Nanobody mutations against inorganic diphosphatase

This site on inorganic diphosphatase combines a nonpolar patch, formed largely by strand residues, with surrounding loops that carry acidic side chains and exposed backbone. The chemical problem for a binder is to cover the nonpolar surface without stranding those polar groups away from water. All structures were modelled, and computation alone decided whether a mutation strengthened, weakened or maintained binding.

Target: MNAIPSVVHPWHDISIGDNAPDLINCVIEIPKSCKVKYELDKKTGLLRVDRILSSPLSYPANYGFIPRTYGQDNDPLDALVLMQEEVAPLSVLRVRPIGVLLMLDQGEVDDKIICVHADDPHFRHYSHIDQIPKHNLVELKMQVLYYYFH

Starting nanobody (VHH): QVQLQESGGGLVQAGGSLRLSCAASERLGGFWSMGWFRQAPGREREFLAQIYITIRFTYYAESVKDRTTISRDNAKNTVYLEMNNLNADDTGIYFCAARKGFFRFSDETPLYWGQGTQVTVSS

The two are predicted to dock like this:
Amino acid sequence: MNAIPSVVHPWHDISIGDNAPDLINCVIEIPKSCKVKYELDKKTGLLRVDRILSSPLSYPANYGFIPRTYGQDNDPLDALVLMQEEVAPLSVLRVRPIGVLLMLDQGEVDDKIICVHADDPHFRHYSHIDQIPKHNLVELKMQVLYYYFH
Amino acid sequence: QVQLQESGGGLVQAGGSLRLSCAASERLGGFWSMGWFRQAPGREREFLAQIYITIRFTYYAESVKDRTTISRDNAKNTVYLEMNNLNADDTGIYFCAARKGFFRFSDETPLYWGQGTQVTVSS
Repeated sequence: MNAIPSVVHPWHDISIGDNAPDLINCVIEIPKSCKVKYELDKKTGLLRVDRILSSPLSYPANYGFIPRTYGQDNDPLDALVLMQEEVAPLSVLRVRPIGVLLMLDQGEVDDKIICVHADDPHFRHYSHIDQIPKHNLVELKMQVLYYYFH
Repeated sequence: QVQLQESGGGLVQAGGSLRLSCAASERLGGFWSMGWFRQAPGREREFLAQIYITIRFTYYAESVKDRTTISRDNAKNTVYLEMNNLNADDTGIYFCAARKGFFRFSDETPLYWGQGTQVTVSS
């Protein structure tokens, strides 16, 4: 990090967490139930409003990225956080990664890391994605794909 | 304890290609990465390529990205490195490496290393 930035960049300046990869930080872009598609502006570190979703559907989980990581296309790795409540954009959550939601084979939609909020009493006991009912994962995947294409 | 075994090294003519294999002693799950480094005589070990095992993402060193491909065969716990258009500067010992986590190997040193396999490029 270069000396004296006046603005914290949530991708570059937030630690991934001292107990990575077992417990990590996730920065939220789009809250659960939100109809606004926010995305990180990589230059400024602010969230940009990409669009308002035109459907009665809303985001199925808190959605964001893992700081200090790099996926394809020089973007951070994406995460969906399973927990009971929505949280504000740019919130930092302590999460446990439990698996990966495989999206489309040709890479049109990047795979998503599935995490649980480490401090949510209804979710903190999950340690592997196989512990999540498969129909819930199918519904989650279909909702993410819907928002990507619409 | 993860053990890594490279194979596929040897003598290659300039302009040719290499295909190296790295077998892991056990199945590595979704939050592991595997990758390749090389070390030319008298030089420091150089990162080449990395693959995240489950997320289907790859990362390449800029100097070799145009001619290099990393891939995996999860059924055999094996990762492959293919590199085309070889020249004498590609001569060295090629190492397979692995680490659990999400960081690029340029940011976080791999924890497990293979013994290495010699690649020699003749003119």

Numbering runs sequentially along each chain and follows no antibody scheme. Mutations always refer to the nanobody. Each mutant was made from, and compared with, the best design so far, called the incumbent.

1. F57H/G101D changed a CDR2 ring that lay against target G71, Q72, L77 and D110, and a CDR3 glycine that grazed target P21. The mutant was predicted to bind far worse, and the starting design stayed. No reliable binding pose emerged. Histidine may have been too polar beside L77, or the aspartate may have been repelled by target D22.

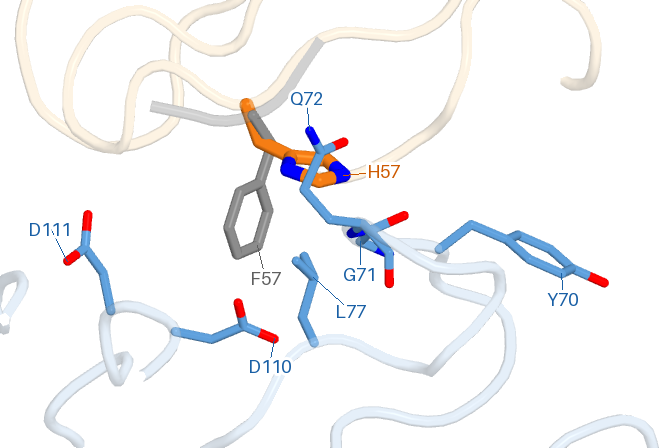
F57H with target G71, Q72, L77 and D110; close-ups show the old side chain in gray, the new one in orange and target residues in blue. The close-ups each come from a single predicted structure, whose polar contacts are dashed; the text follows the consensus of the predictions, so the two can differ.

2. Y52W/D107E replaced a CDR2 tyrosine hydrogen-bonded to the backbone of target Y70, and a CDR3 aspartate that brushed the same residue. It was a poorer predicted binder and was dropped. Its placement was uncertain, but tryptophan is bulkier and lacks the hydroxyl, so it may have fitted badly. The longer acid could also have contributed.

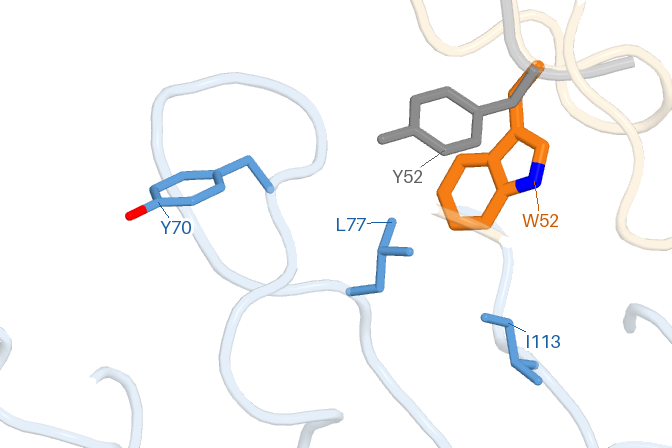
Y52W with target Y70, L77 and I113.

3. F102Y/F103W enlarged two CDR3 rings. The first sat among target I16, P21, L77, P97 and I113, while the second only skimmed I16. Predicted binding was far worse, leaving the incumbent unchanged. Without a dependable pose, one plausible reading is that the tyrosine brought a hydroxyl into a nonpolar pocket, though tryptophan may also have crowded the loop.

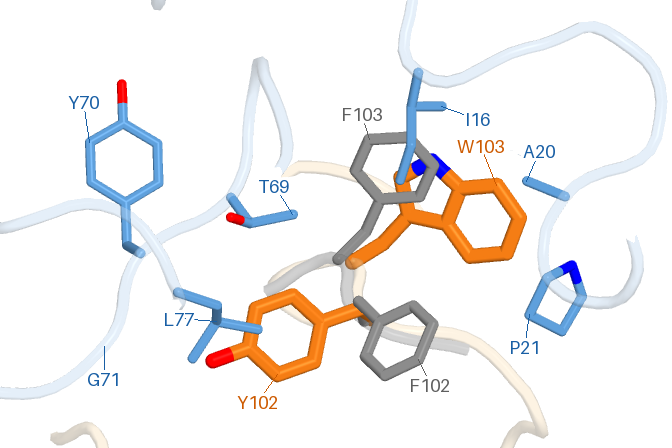
F102Y/F103W with target I16, P21, T69 and L77.

4. R56N/G101S altered the CDR2 arginine that rested on target L102 and formed salt bridges with target D105 and D111, along with the glycine near target P21. This pair was predicted to bind far worse and was discarded. The model could not place it with confidence. Asparagine has neither arginine's reach nor its charge, and serine may have restricted the CDR3 backbone.

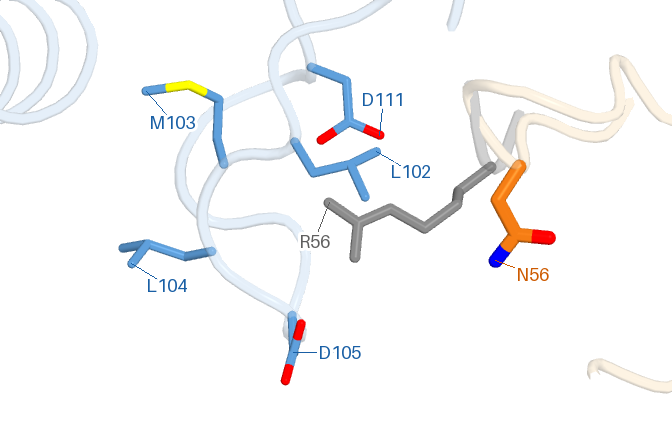
R56N with target L102, D105 and D111.

5. G30S/T54E changed a CDR1 glycine with no consistent target contact and a CDR2 threonine that lightly touched target V100, L102 and D111. The mutant was a better predicted binder and became the incumbent. S30 now grazed target I98, G99 and H128, E54 stayed in light contact with V100 and L102, and nanobody Y52 lost its hydrogen bond to target Y70. These small contacts did not clearly explain the gain.

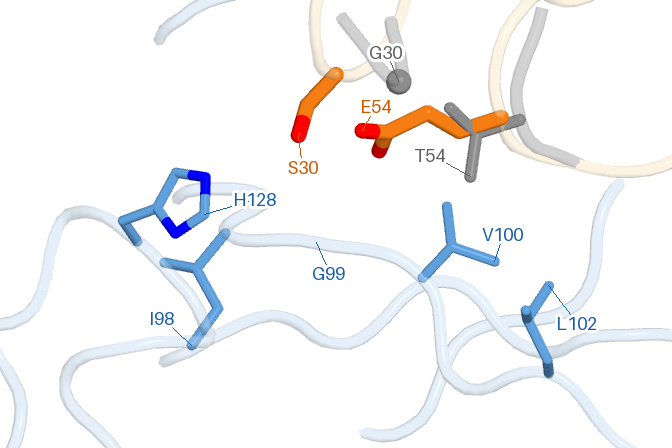
G30S/T54E with target I98, G99, V100, L102 and H128.

6. R56W/Y59K changed two CDR2 residues. In the new incumbent, R56 kept its earlier contacts and also hydrogen-bonded to the backbone of target L104 and, through its own backbone, to target D111. Y59 had no lasting contact. The result was a far poorer predicted binder, and it was set aside. No trustworthy pose was found, possibly because tryptophan could not pair with the aspartates.

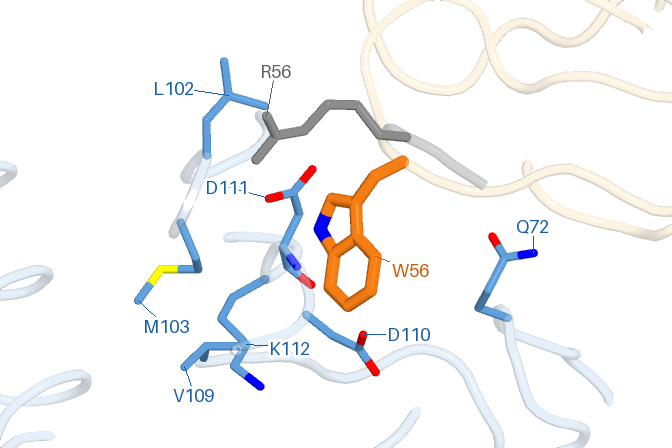
R56W with target L102, M103, V109 and D111.

7. Y59L/F102M replaced the noncontacting tyrosine and the CDR3 ring, whose target neighbors now included I24, I66 and T69 as well as I16, P21, L77, P97 and I113. It was predicted to bind far worse, so the incumbent held. Its binding mode was unresolved. Methionine is nonpolar but flexible, and may have filled the pocket less well than a flat ring.

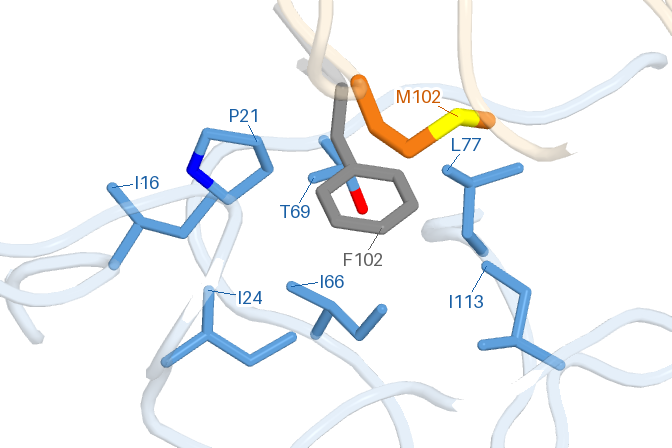
F102M with target I16, P21, I24, I66, L77 and I113.

8. F57Y/F102I added a hydroxyl to the ring beside target Q72 and L77 and put a branched side chain in place of the pocket phenylalanine. Binding was computed to be far worse, and neither mutation was kept. The complex could not be modelled reliably. Isoleucine may have left empty space, although the hydroxyl's effect could not be separated out.

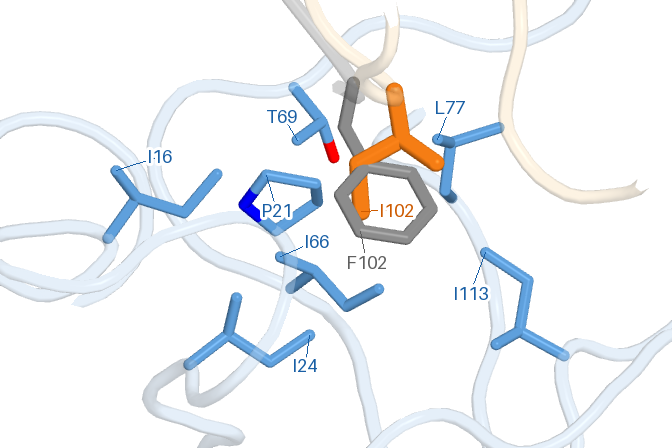
F102I with target I16, P21, I24, T69, L77 and I113.

9. I55E/F102V changed the CDR2 isoleucine that lay on target V100 and I113, and again the pocket ring. A far poorer predicted binder resulted and was rejected. With no credible pose, either mutation could have been responsible: glutamate brought charge to a nonpolar surface, and valine offered much less bulk than phenylalanine.

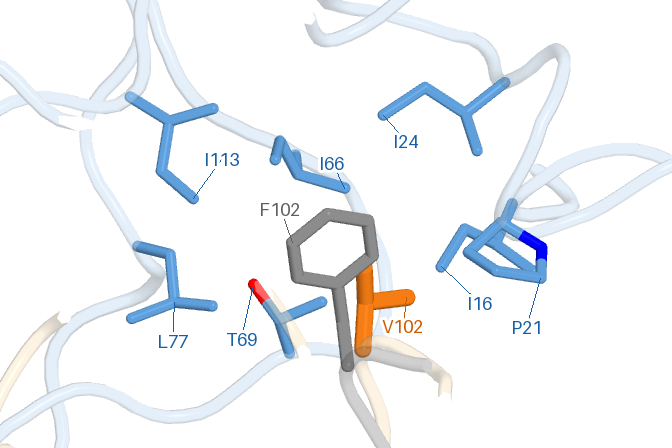
F102V with target I16, P21, I24, L77 and I113.

10. S30G/E54D removed the serine that brushed target I98, G99 and H128, and shortened the glutamate beside target V100 and L102. The mutant was predicted to bind far worse, so S30 and E54 stayed. Its pose was uncertain. The starting design had bound in the model with G30, which cast suspicion on aspartate, whose charge sits closer to the backbone and perhaps too near the nonpolar patch.

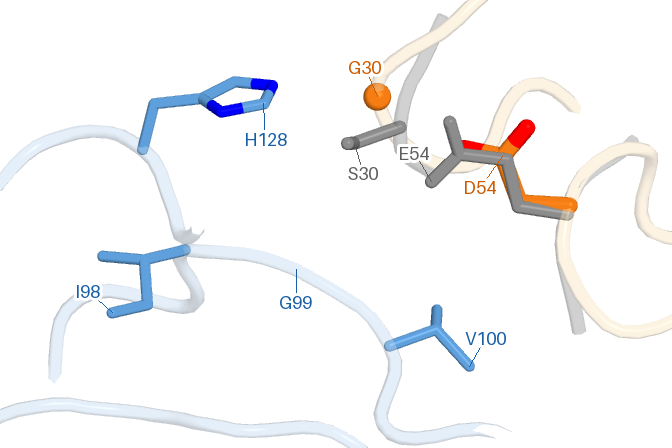
S30G/E54D with target I98, G99, V100 and H128.

11. F31H/Y59F altered the CDR1 ring covering target P97, I98, G99 and I113, and removed the hydroxyl from the noncontacting tyrosine. It proved a far poorer predicted binder and was not retained. No definite pose formed. Histidine's polarity may have suited this strand surface badly, but a role for position 59 could not be excluded.

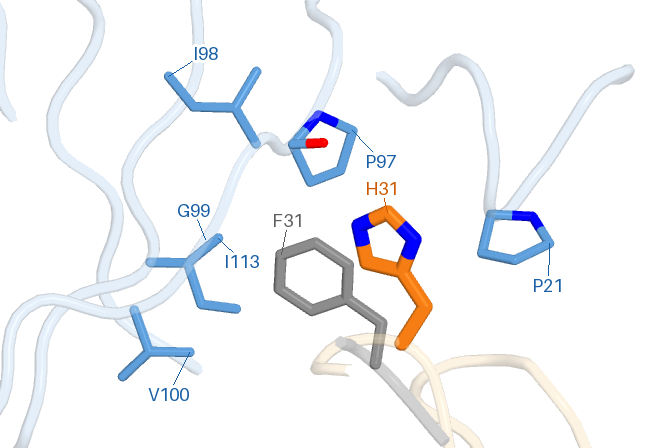
F31H with target P97, I98, G99 and I113.

12. R56Y/Y59S exchanged the arginine paired with target D105 and D111 for an aromatic residue and shrank the noncontacting tyrosine. Predicted binding fell a long way, and the incumbent stood. The new contacts could not be established. Like asparagine and tryptophan, tyrosine lacks a positive charge, a possible common cause.

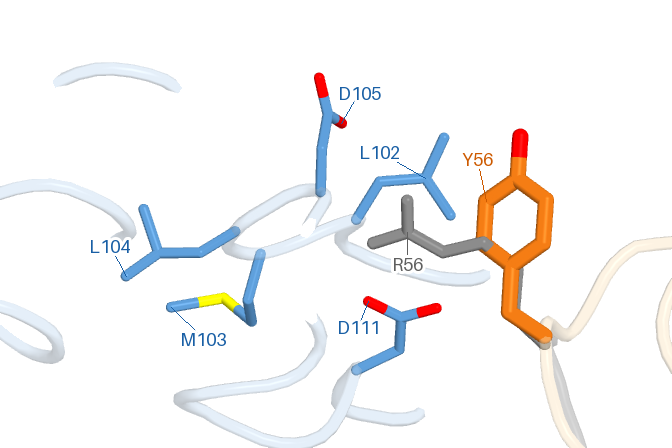
R56Y with target L102, L104, D105 and D111.

13. F57Y/D107V changed the ring against target G71, Q72, L77 and D110, and a CDR3 aspartate that no longer made regular contact. This mutant was predicted to bind far worse and was dropped. It had no convincing pose. The hydroxyl may have lacked room or a partner, or valine may have disturbed CDR3.

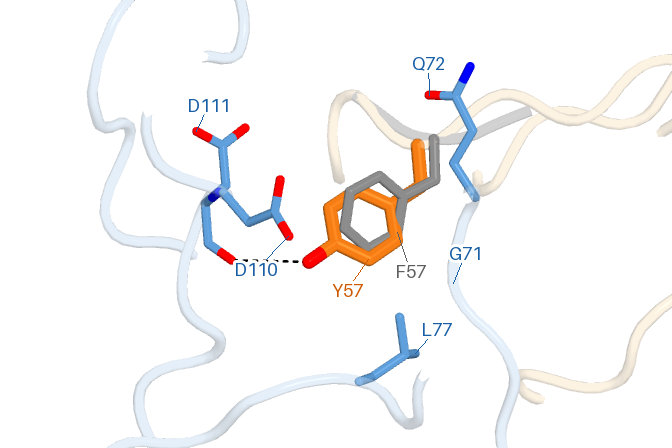
F57Y with target G71, Q72, L77 and D110.

14. R56Y/F102V replaced both the salt-bridging arginine and the ring lying among target I16, P21 and their neighbors. The combination was a far poorer predicted binder, and the incumbent remained. It could not be placed reliably, perhaps because charge pairing and pocket filling were weakened together.

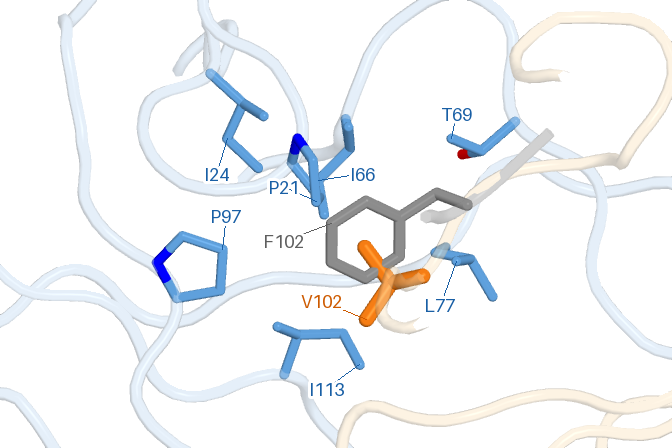
F102V with target P21, I24, L77, P97 and I113.

15. Y52I/R56E changed a tyrosine that now only grazed target Y70 and reversed the charge facing target D105 and D111. It was predicted to bind far worse and was not carried forward. No secure pose was obtained. Repulsion between glutamate and the aspartates was a likely cause, though losing the tyrosine may have added to it.

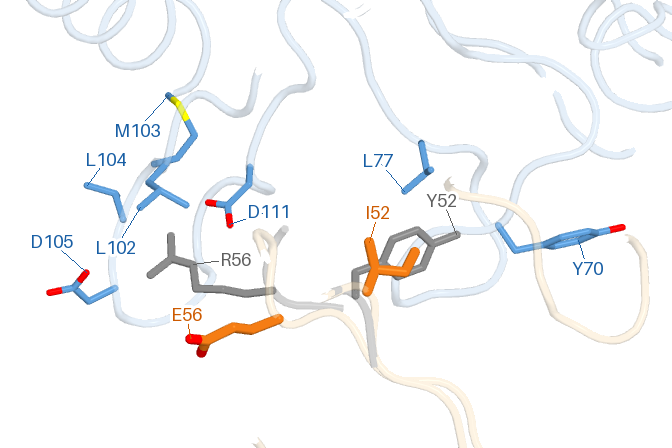
Y52I/R56E with target Y70, L102, D105 and D111.

16. F57Y/R104G modified the ring beside target L77 and removed a CDR3 arginine that lay against target Y70. The mutant emerged as a far poorer predicted binder and was discarded. Its orientation was unresolved. Glycine gave up the side-chain contact and may have loosened the loop, while the added hydroxyl remained a suspect.

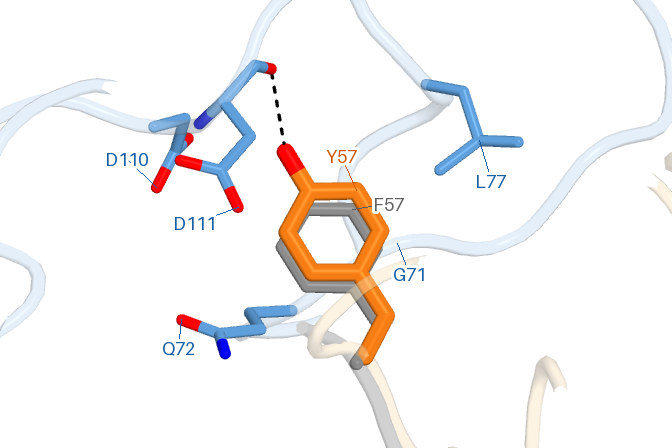
F57Y with target G71, Q72, L77 and D110.

17. R99A/L111G trimmed two CDR3 residues, neither in consistent contact with the target. This mutant was predicted to bind far better and became the incumbent. Neither new residue made a steady contact either, but nanobody R56 and F57 both gained packing against target V109. R56 lost its salt bridge to target D105 and its hydrogen bond to target L104, and nanobody F102 drew away from target I24. The contacts did not account for so large a gain. Smaller side chains may have let CDR3 settle differently, and neither mutation could be credited alone.

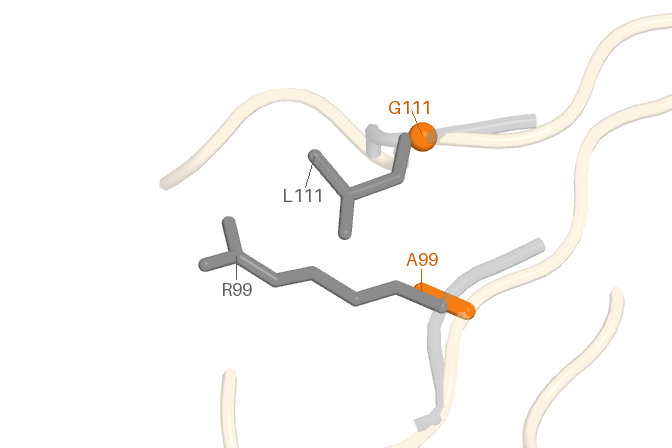
R99A/L111G, with no target residue close enough to be drawn.

The best design overall carried G30S/T54E/R99A/L111G and was a far better predicted binder than the start, with a confidently modelled interface.

Final nanobody: QVQLQESGGGLVQAGGSLRLSCAASERLGSFWSMGWFRQAPGREREFLAQIYIEIRFTYYAESVKDRTTISRDNAKNTVYLEMNNLNADDTGIYFCAAAKGFFRFSDETPGYWGQGTQVTVSS

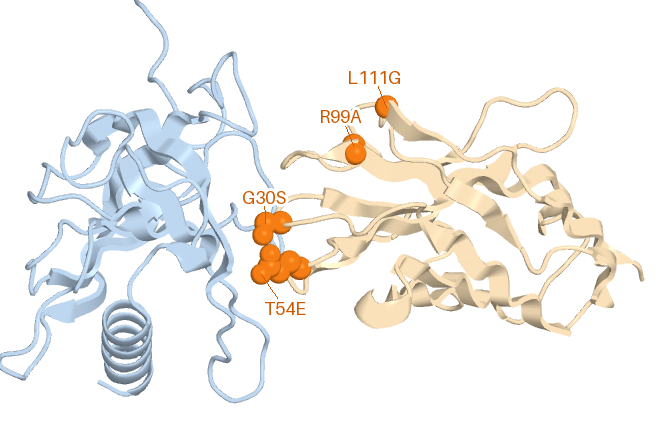
The final complex, with the target in pale blue, the nanobody in pale orange and side chains that differ from the start as orange spheres.

Because mutations came in pairs, preferences at single positions remained inferences. The predictions favored a nonpolar center: nanobody F102 among target I16, P21, L77, P97 and I113, nanobody F31 over target P97 to G99 and I113, nanobody I55 on target V100 and I113, and nanobody F57 against target G71, Q72, L77 and V109.

Around that center, they favored a long, positive side chain at nanobody position 56, where arginine paired with target D111, hydrogen-bonded to the M103 backbone and lay on L102 and V109. Nanobody K100, never mutated, paired with target D22. In the final model, nanobody T58 hydrogen-bonded through its backbone to target Q72, while nanobody Y59 and R104 rested on target Y70, with Y59 also bonding to its backbone.

The predictions argued against adding polarity to the central contacts, replacing F102 with a nonaromatic residue, or neutralizing or reversing the charge at position 56. They favored keeping those anchors and adjusting peripheral and supporting positions, as with S30/E54 and A99/G111, although light contact alone did not make a position safe to change.